User: The target is a lipoyl-binding domain-containing protein from Solirubrobacterales.

Target sequence: MSDRVEIVIQDPGNTEEVEIVGIEVKVGDTVAEGDALLEVATDKANMDMEAPSAGTVAEILVSEGDIVPVTQVLMVLES

Starting antibody Fv, with heavy (HC) and light (LC) chains each numbered sequentially: VH: QVQLVESGGGLVKPGGSLRLSCVSSGFNFERQRMSWVRQAPGGGLEWVANISPRSTRVYYVDSVKGRFTSSRDNTKNSLFLQLNSLRAEDTGIYYCTRGQSGFKNWGQGTLVTVSS VL: DVVLTQSPLSLPVILGQPASISCRSSQSLVFFNGENYLNWFQQRPGQSPRRLIYKASKRDSGVPERFSGSGSGTDFTLEISRVEAEDVGIYYCMQSLNQSPTFGQGTKVEIK

Backbone model:
């Protein structure tokens, strides 16, 4: 049984929405801790969301150009 | 062990061109955002460019926009910086760096000298 | 542009004594999750820069415990609890708030 890890913005402060600027991986890709998964932006910051641990990309729940709530699960990794 | 090795520096006259390369090993290059950072003769550091893992987004410092172009070949673990229309203020040591949020690894640098 | 101002620019130190370097940002570096996007680098003579601290206070792997980072918002500090001879070099702060990072001017640390 594989462990599932949801990739979501943790503790967004007062930010309500983010833009998905780019997606760096595809479903089925293997990633290591620290690998770039996707780039997100607000009006004040632009940063990569990085893999918290090694795993395989199981699901991608957003598309490039989307504007989503900060509570949106962006991606799922399985180990 | 992570290694980044820059090459392609040299002496050129103003208006000239150079192509810098950085060959990497010891990490999954295709998964990493890569940057170029330069160091002026007085020691100051300036980020120059970064390029996303799949080359879909490239960012530049304003002073080099339109003159410098970064690219990468993920099959060769190689990062490139094309330097055109060089100016004296472009003189410095050019480093390739790994990552977006803190420049985790740096190469040893390659010297670019722009002088008449 | 985010401007980082380091103080002092030259720091003579005594072996075995503490040393401290300040970095002030023209704007807050606190964004998502309360993290401070401020980094510290060491450049020993003749070498390329090496990261010491990221996200204001997190020590990179292999960095001695005598190095610590602190601060938040606009004011940050790098401390060396007991200076050793190998700590000679230039120290830079850098903000990584977005895809256009900027550096402080550098602080040259040398033994008295």
């Amino acid at each position: 049984m594989s462990d599932r890890v949801e990739i979501v913005i943790q503790d967004p402060g007062n930010t309500e929405e983010v833009e998905i600027v780019g997606i760096e991986v595809k479903v089925g890709d293997t990633v290591a801790e620290g690998d770039a998964l996707l780039e997100v932006a607000t009006d004040k910051a632009n940063m990569d969301m990085e893999a918290p641990s090694a795993g395989t990309v199981a699901e991608i729940l957003v598309s490039e150009g989307d504007i989503v709530p900060v509570t949106q699960v962006l991606m799922v990794l399985e180990s | 062990q992570v290694q980044l090795v820059e090459s392609g520096g040299g002496l050129v006259k103003p208006g000239g061109s150079l192509r810098l390369s950085c060959v990497s090993s010891g990490f999954n290059f295709e998964r990493q955002r890569m940057s170029w950072v330069r160091q002026a003769p007085g020691g100051g550091l300036e980020w120059v460019a970064n390029i996303s893992p799949r080359s879909t987004r490239v960012y530049y410092v304003d002073s080099v926009k339109g003159r410098f172009t970064s690219s990468r070949d993920n099959t060769k673990n190689s990062l490139f910086l094309q330097l055109n229309s060089l100016r004296a203020e472009d003189t410095g040591i050019y480093y390739c760096t790994r990552g977006q949020s803190g420049f985790k690894n740096w190469g040893q640098g390659t010297l670019v000298t722009v002088s008449s | 542009d985010v401007v980082l101002t380091q103080s002092p620019l030259s720091l003579p130190v005594i072996l075995g004594q503490p040393a401290s370097i300040s970095c002030r940002s023209s704007q807050s570096l606190v964004f998502f999750n309360g993290e401070n996007y401020l980094n510290w680098f060491q450049q020993r003579p003749g070498q390329s820069p090496r990261r010491l601290i990221y996200k204001a206070s997190k020590r990179d792997s292999g960095v001695p415990e005598r190095f610590s980072g602190s601060g938040s918002g606009t004011d940050f500090t790098l401390e060396i609890s007991r200076v050793e001879a190998e700590d000679v070099g230039i120290y830079y702060c850098m903000q990584s708030l977005n895809q256009s990072p900027t550096f402080g001017q550098g602080t040259k640390v040398e033994i008295k």

Reply: All structures and binding effects discussed here are computed predictions, not measurements.

User: HC Arg31 forms a salt bridge with target Asp29, lies against Asp35 and hydrogen-bonds to the Thr30 backbone. If the starting design, our baseline, acquires HC R31E, which way would binding move?

Reply: Sharply downward, the predictions say. No reliable binding pose emerges, probably because glutamate brings negative charge up against two target aspartates.

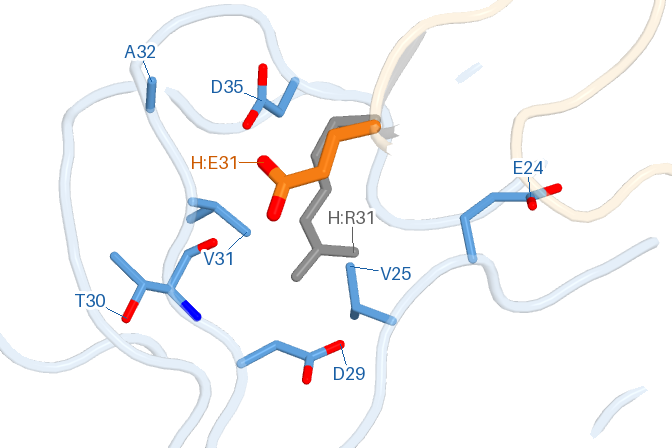
HC R31E laid onto the baseline pose near Asp29, Thr30 and Asp35, with the old side chain gray, the new one orange and target residues blue. Dashes in these pictures mark polar contacts in a single prediction; a bond that most other predictions lack is treated as absent in the text.

User: HC Arg57 rests on target Val21 and Gly22 and pairs with Glu24 and Glu39, while LC Phe31 contacts Ala45. Up, down or flat for HC R57Y/LC F31E?

Reply: Predicted binding goes far down, with no trustworthy pose. Tyrosine cannot form arginine's salt bridges, and glutamate puts a charge at a nonpolar contact. Either could be responsible.

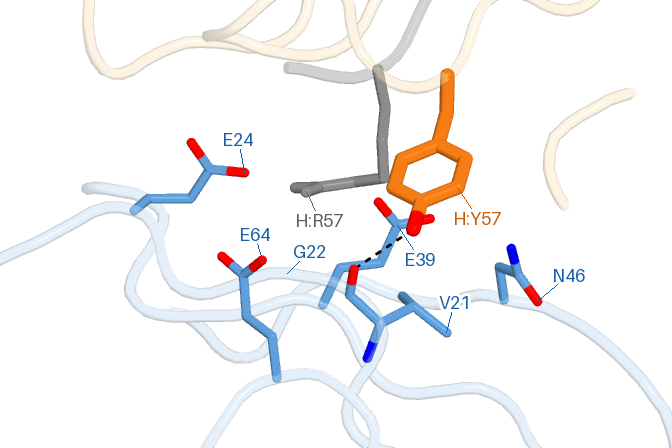
HC R57Y with target Val21, Glu24 and Glu39.

User: What does HC R57E alone do, at that same spot beside the target's glutamates?

Reply: It greatly weakens predicted binding and leaves the pose uncertain. Repulsion from Glu24 and Glu39 likely replaces attraction.

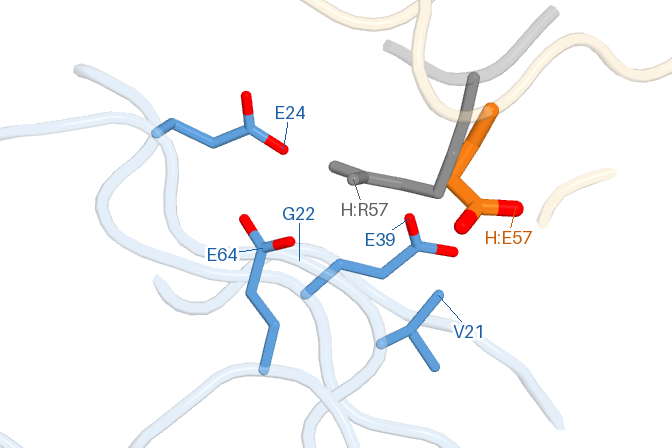
HC R57E beside target Val21, Glu24 and Glu39.

User: HC Ser52 only grazes target Glu24. Is HC S52D weaker or stronger?

Reply: Weaker, by prediction. Asp52 sits close to Glu24, and that repulsion seems to outweigh HC Arg54's new bonds to target Glu64 and the Ile23 backbone.

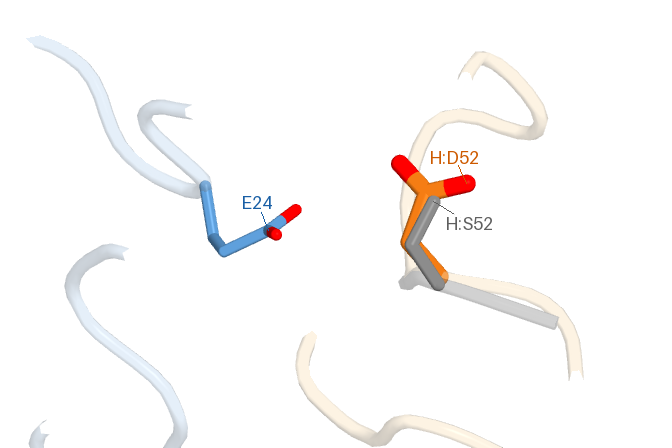
HC S52D next to target Glu24.

User: LC Asn98 makes marginal contact with target Asn46. If the baseline takes LC N98D, where does binding go?

Reply: Probably nowhere; the prediction stays flat. Asp98 settles against Asn46, a neutral neighbor, which may explain why this acid is tolerated. The starting design remains the baseline.

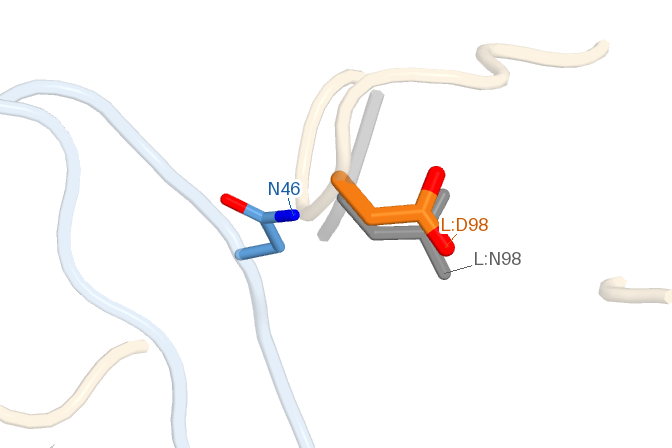
LC N98D next to target Asn46.

User: Back to HC Arg57, by the target's glutamates, and LC Phe31, on its Ala45. Up, down or flat for HC R57Y/LC F31L?

Reply: Far down in the predictions, again without a dependable pose. Keeping LC position 31 hydrophobic brings no rescue. Suspicion falls on losing Arg57, although R57Y is never tested alone.

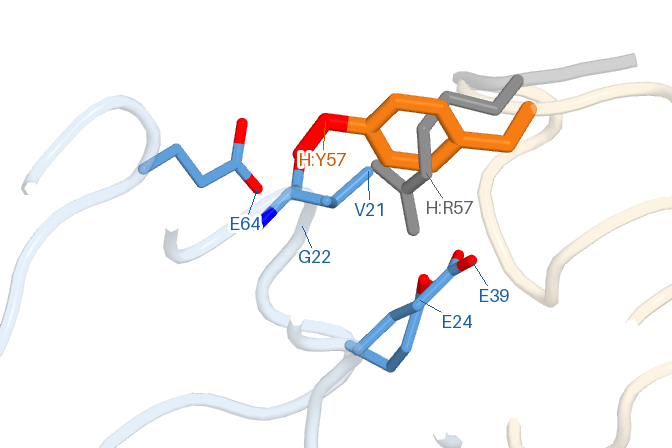
HC R57Y near target Val21, Gly22, Glu24 and Glu39.

User: LC Phe32 lies against target Thr15, Val18 and Thr42. What does LC F32V do?

Reply: It greatly strengthens predicted binding, and this mutant becomes the baseline. Val32 contacts Glu16 and Val70, and its backbone hydrogen-bonds to Asn14. HC Asn28, Gln32 and Arg54 also gain hydrogen bonds, to target Asp35 and the Gly34 and Ile23 backbones respectively. Removing the bulky ring may let the whole antibody seat better.

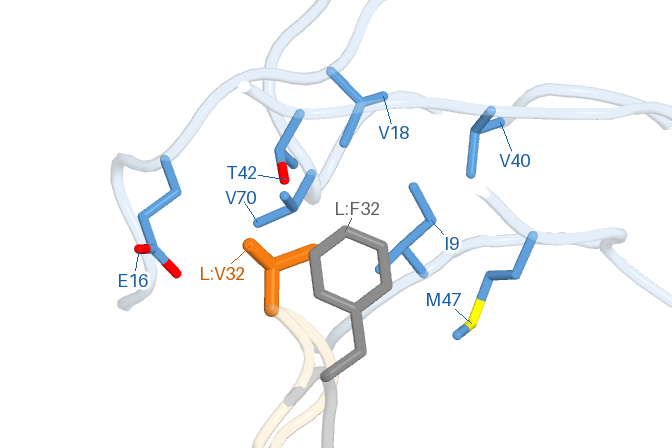
LC F32V among target Glu16, Val18, Thr42 and Val70.

User: LC Asn33 rests on target Ile9. Weaker or stronger with LC N33D?

Reply: Neither, as modelled. Asp33 only brushes Ile9 and Gln10, suggesting that the original contact contributes little.

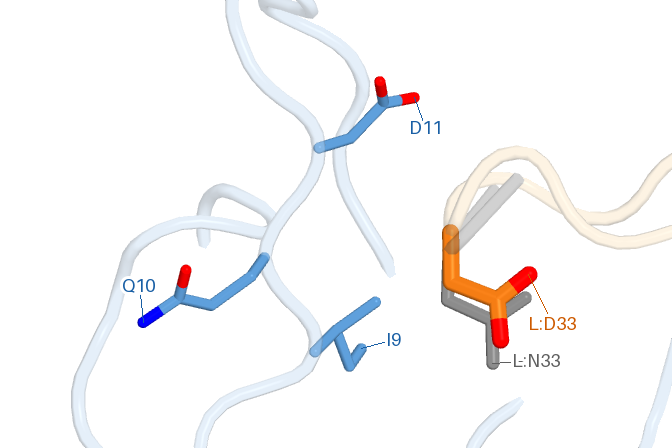
LC N33D near target Ile9, Gln10 and Asp11.

User: HC Gly99 has no consistent target contact, and LC Asn98 now leans on target Ala45. Which way would HC G99N/LC N98T move binding?

Reply: Upward, by prediction, so both substitutions join the baseline. Asn99 still has no stable contact, and Thr98 just skims Lys44, Ala45 and Asn46. However, HC Ser101 gains hydrogen bonds to target Glu50, and HC Gln100 moves from Met47 and Asp48 to Gly34, while HC Arg54 loses its Glu24 salt bridge. A rearranged CDR-H3 loop may explain the gain, but neither substitution can be credited alone.

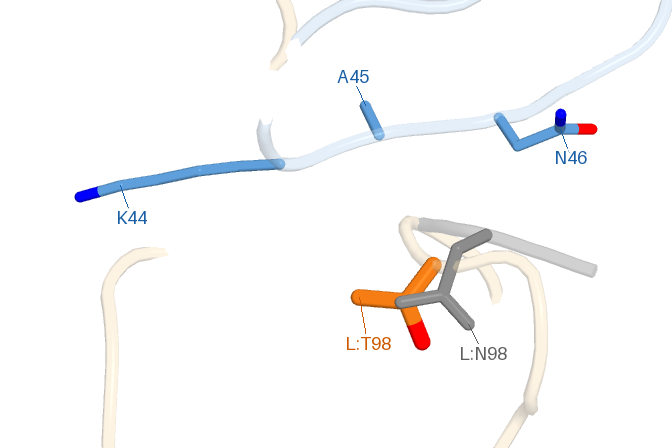
LC N98T beside target Lys44, Ala45 and Asn46.

User: LC Ser96 lightly touches target Asn46 and Met47. Up, down or flat for LC S96A?

Reply: Flat, in the predictions. Ala96 keeps only a faint contact with Met47, so the hydroxyl appears dispensable. HC Arg57 picks up a salt bridge to target Glu24 without evident benefit.

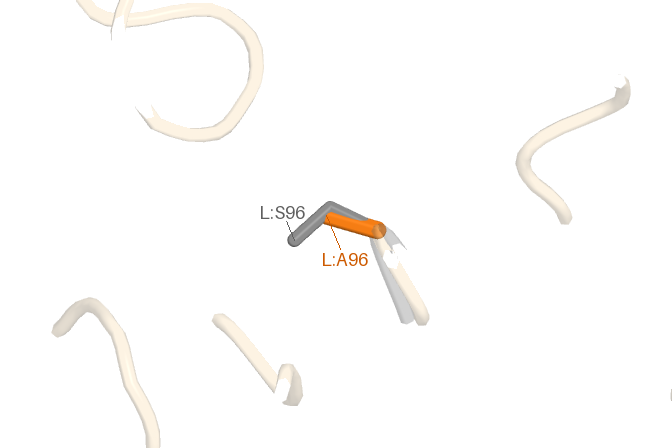
LC S96A, with no target residue close enough to be drawn.

User: HC Pro53 sits against target Glu24, and LC Val32 against Glu16 and Val70. What does HC P53A/LC V32L do?

Reply: Nothing notable; predicted binding holds steady. Ala53 nearly loses touch with Glu24, though the HC Arg54 backbone now hydrogen-bonds to it. Leu32 keeps valine's partners, so that site seems to accept either aliphatic side chain, unless the substitutions offset each other.

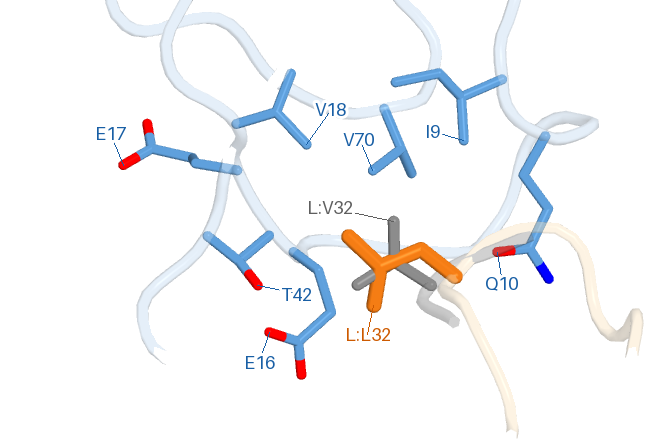
LC V32L among target Glu16, Val18 and Val70.

User: HC Arg31 still contacts target Asp29, Thr30 and Asp35, and now shares a backbone hydrogen bond with Ala36. Is HC R31K weaker or stronger?

Reply: Neither, by prediction. Lys31 loses the Thr30 bond but keeps the Asp29 salt bridge and Ala36 bond, and lies against Val25 and Asp35. Lysine looks like an adequate stand-in.

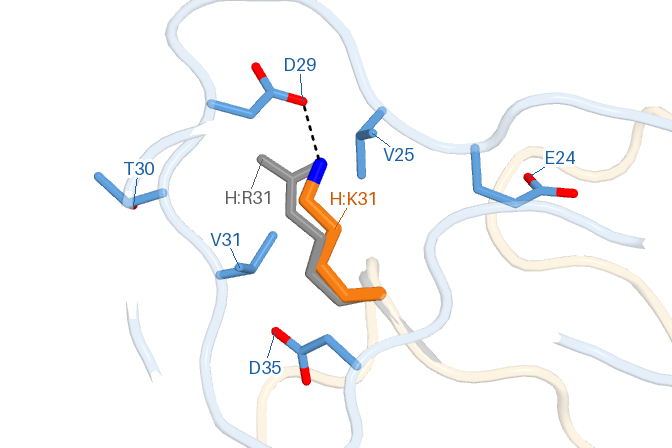
HC R31K near target Val25, Asp29 and Asp35.

User: If that arginine, paired with target Asp29, is replaced through HC R31M, where would binding go?

Reply: Probably nowhere, say the predictions. Met31 forms no salt bridge, yet still contacts Asp29 and Asp35 and keeps the Ala36 backbone bond. HC Arg33 gains a salt bridge to target Glu24, which may compensate. Positive charge thus seems optional here, and R31E likely suffers from repulsion, though it is tested on an earlier baseline.

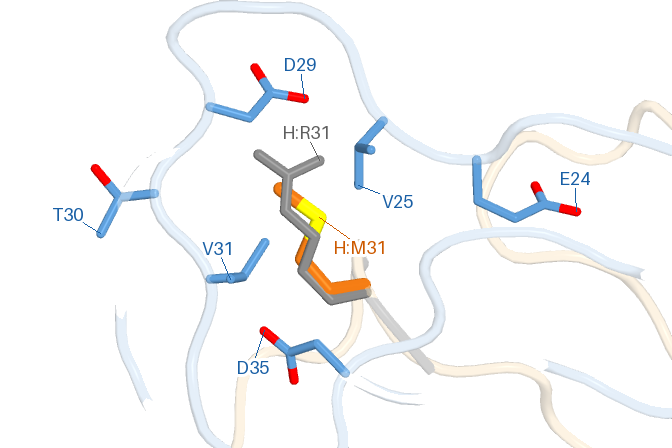
HC R31M near target Asp29, Thr30 and Asp35.

User: HC Tyr59 rests on target Glu39 and hydrogen-bonds to it. Up, down or flat for HC Y59F?

Reply: Flat, as computed. Without the hydroxyl, Phe59 has no lasting target contact. Either the bond is worth little, or small gains elsewhere, such as HC Arg31 reaching target Val25, make up for it.

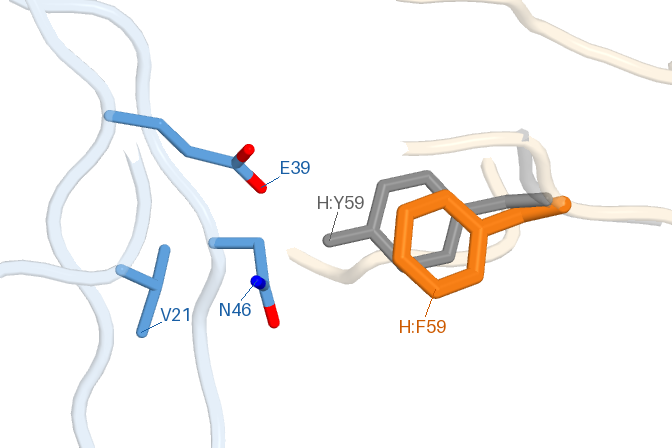
HC Y59F near target Val21, Glu39 and Asn46.

User: HC Gln32 hydrogen-bonds to target Asp35 and the Gly34 backbone, while LC Phe31 lies on Ala45 and Met47. What does HC Q32R/LC F31H do?

Reply: It weakens predicted binding. Arg32 forms a salt bridge with Asp35 and bonds to the Glu33 and Gly34 backbones. His31 keeps Met47 and bonds to the Asp48 backbone, but leaves Ala45. Meanwhile, HC Asn28 loses its bond to target Asp35, and LC Val32 loses Glu16 and Val70. The new polar contacts may not repay that disruption, and either substitution could be the cause.

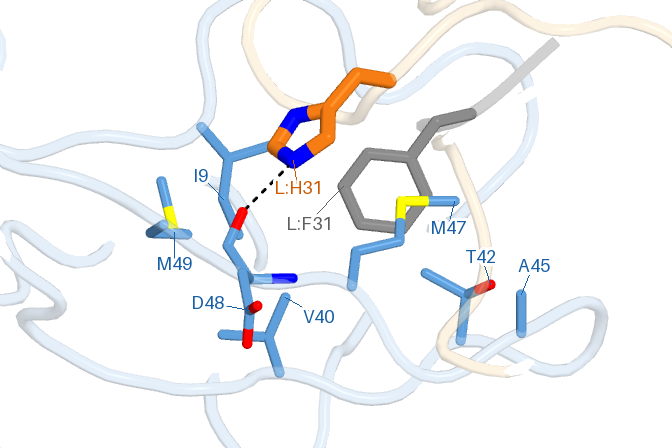
LC F31H near target Ala45, Met47 and Asp48.

User: LC Leu97 contacts target Ala45 and shares a backbone hydrogen bond with Asn46. Weaker or stronger with LC L97I?

Reply: Neither, in the predictions. Ile97 preserves both interactions and also reaches Met47, while HC Arg54 gains a salt bridge to target Asp29. The contacts don't explain why these additions bring no gain.

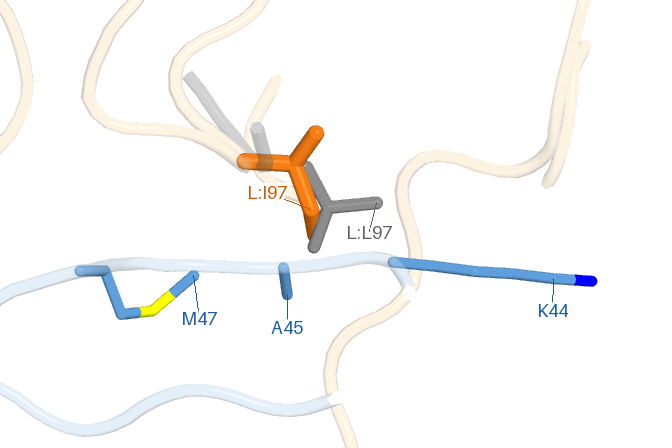
LC L97I beside target Lys44, Ala45 and Met47.

User: Which design is best overall?

Reply: The one carrying HC G99N/LC F32V/LC N98T. It is predicted to bind far better than the start, with a confidently modelled interface.

Final sequence: VH: QVQLVESGGGLVKPGGSLRLSCVSSGFNFERQRMSWVRQAPGGGLEWVANISPRSTRVYYVDSVKGRFTSSRDNTKNSLFLQLNSLRAEDTGIYYCTRNQSGFKNWGQGTLVTVSS VL: DVVLTQSPLSLPVILGQPASISCRSSQSLVFVNGENYLNWFQQRPGQSPRRLIYKASKRDSGVPERFSGSGSGTDFTLEISRVEAEDVGIYYCMQSLTQSPTFGQGTKVEIK

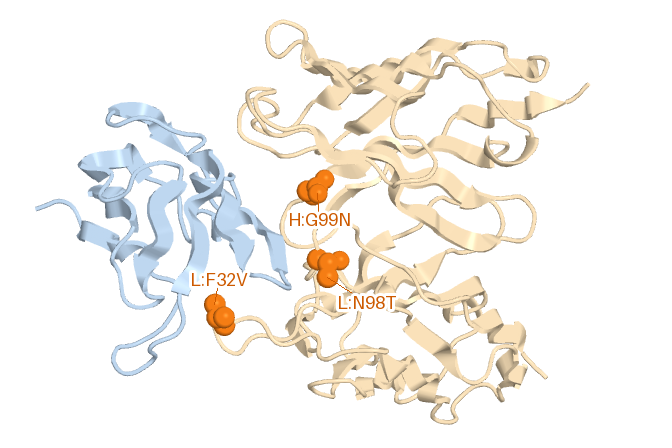
The final complex, with the target pale blue, the binder pale orange and side chains that differ from the start as orange spheres.

User: What does this target want from a binder?

Reply: The predictions favor a heavy chain that meets the target's acidic surface with basic or neutral side chains. HC Arg33 pairs with Glu39 and Asp48, HC Asn28 and Gln32 bond to Asp35, and HC Ser101 bonds to Glu50, though none is tested alone. HC position 31 accepts arginine, lysine or methionine. Arginine is the safest choice at HC position 57, even though its only steady contact in the final model is target Val21.

On the light chain, they favor valine, or perhaps leucine, over phenylalanine at position 32, against target Glu16 and Val70. LC Phe31 and a leucine or isoleucine at LC position 97 provide nonpolar contact around target Ala45 and Met47. HC Asn99 and LC Thr98 are favored as a pair.

The predictions argue against acids at HC positions 31, 52 and 57, while tolerating aspartate at LC positions 33 and 98. They also disfavor HC Q32R/LC F31H, a reminder that extra salt bridges and hydrogen bonds need not improve the overall fit.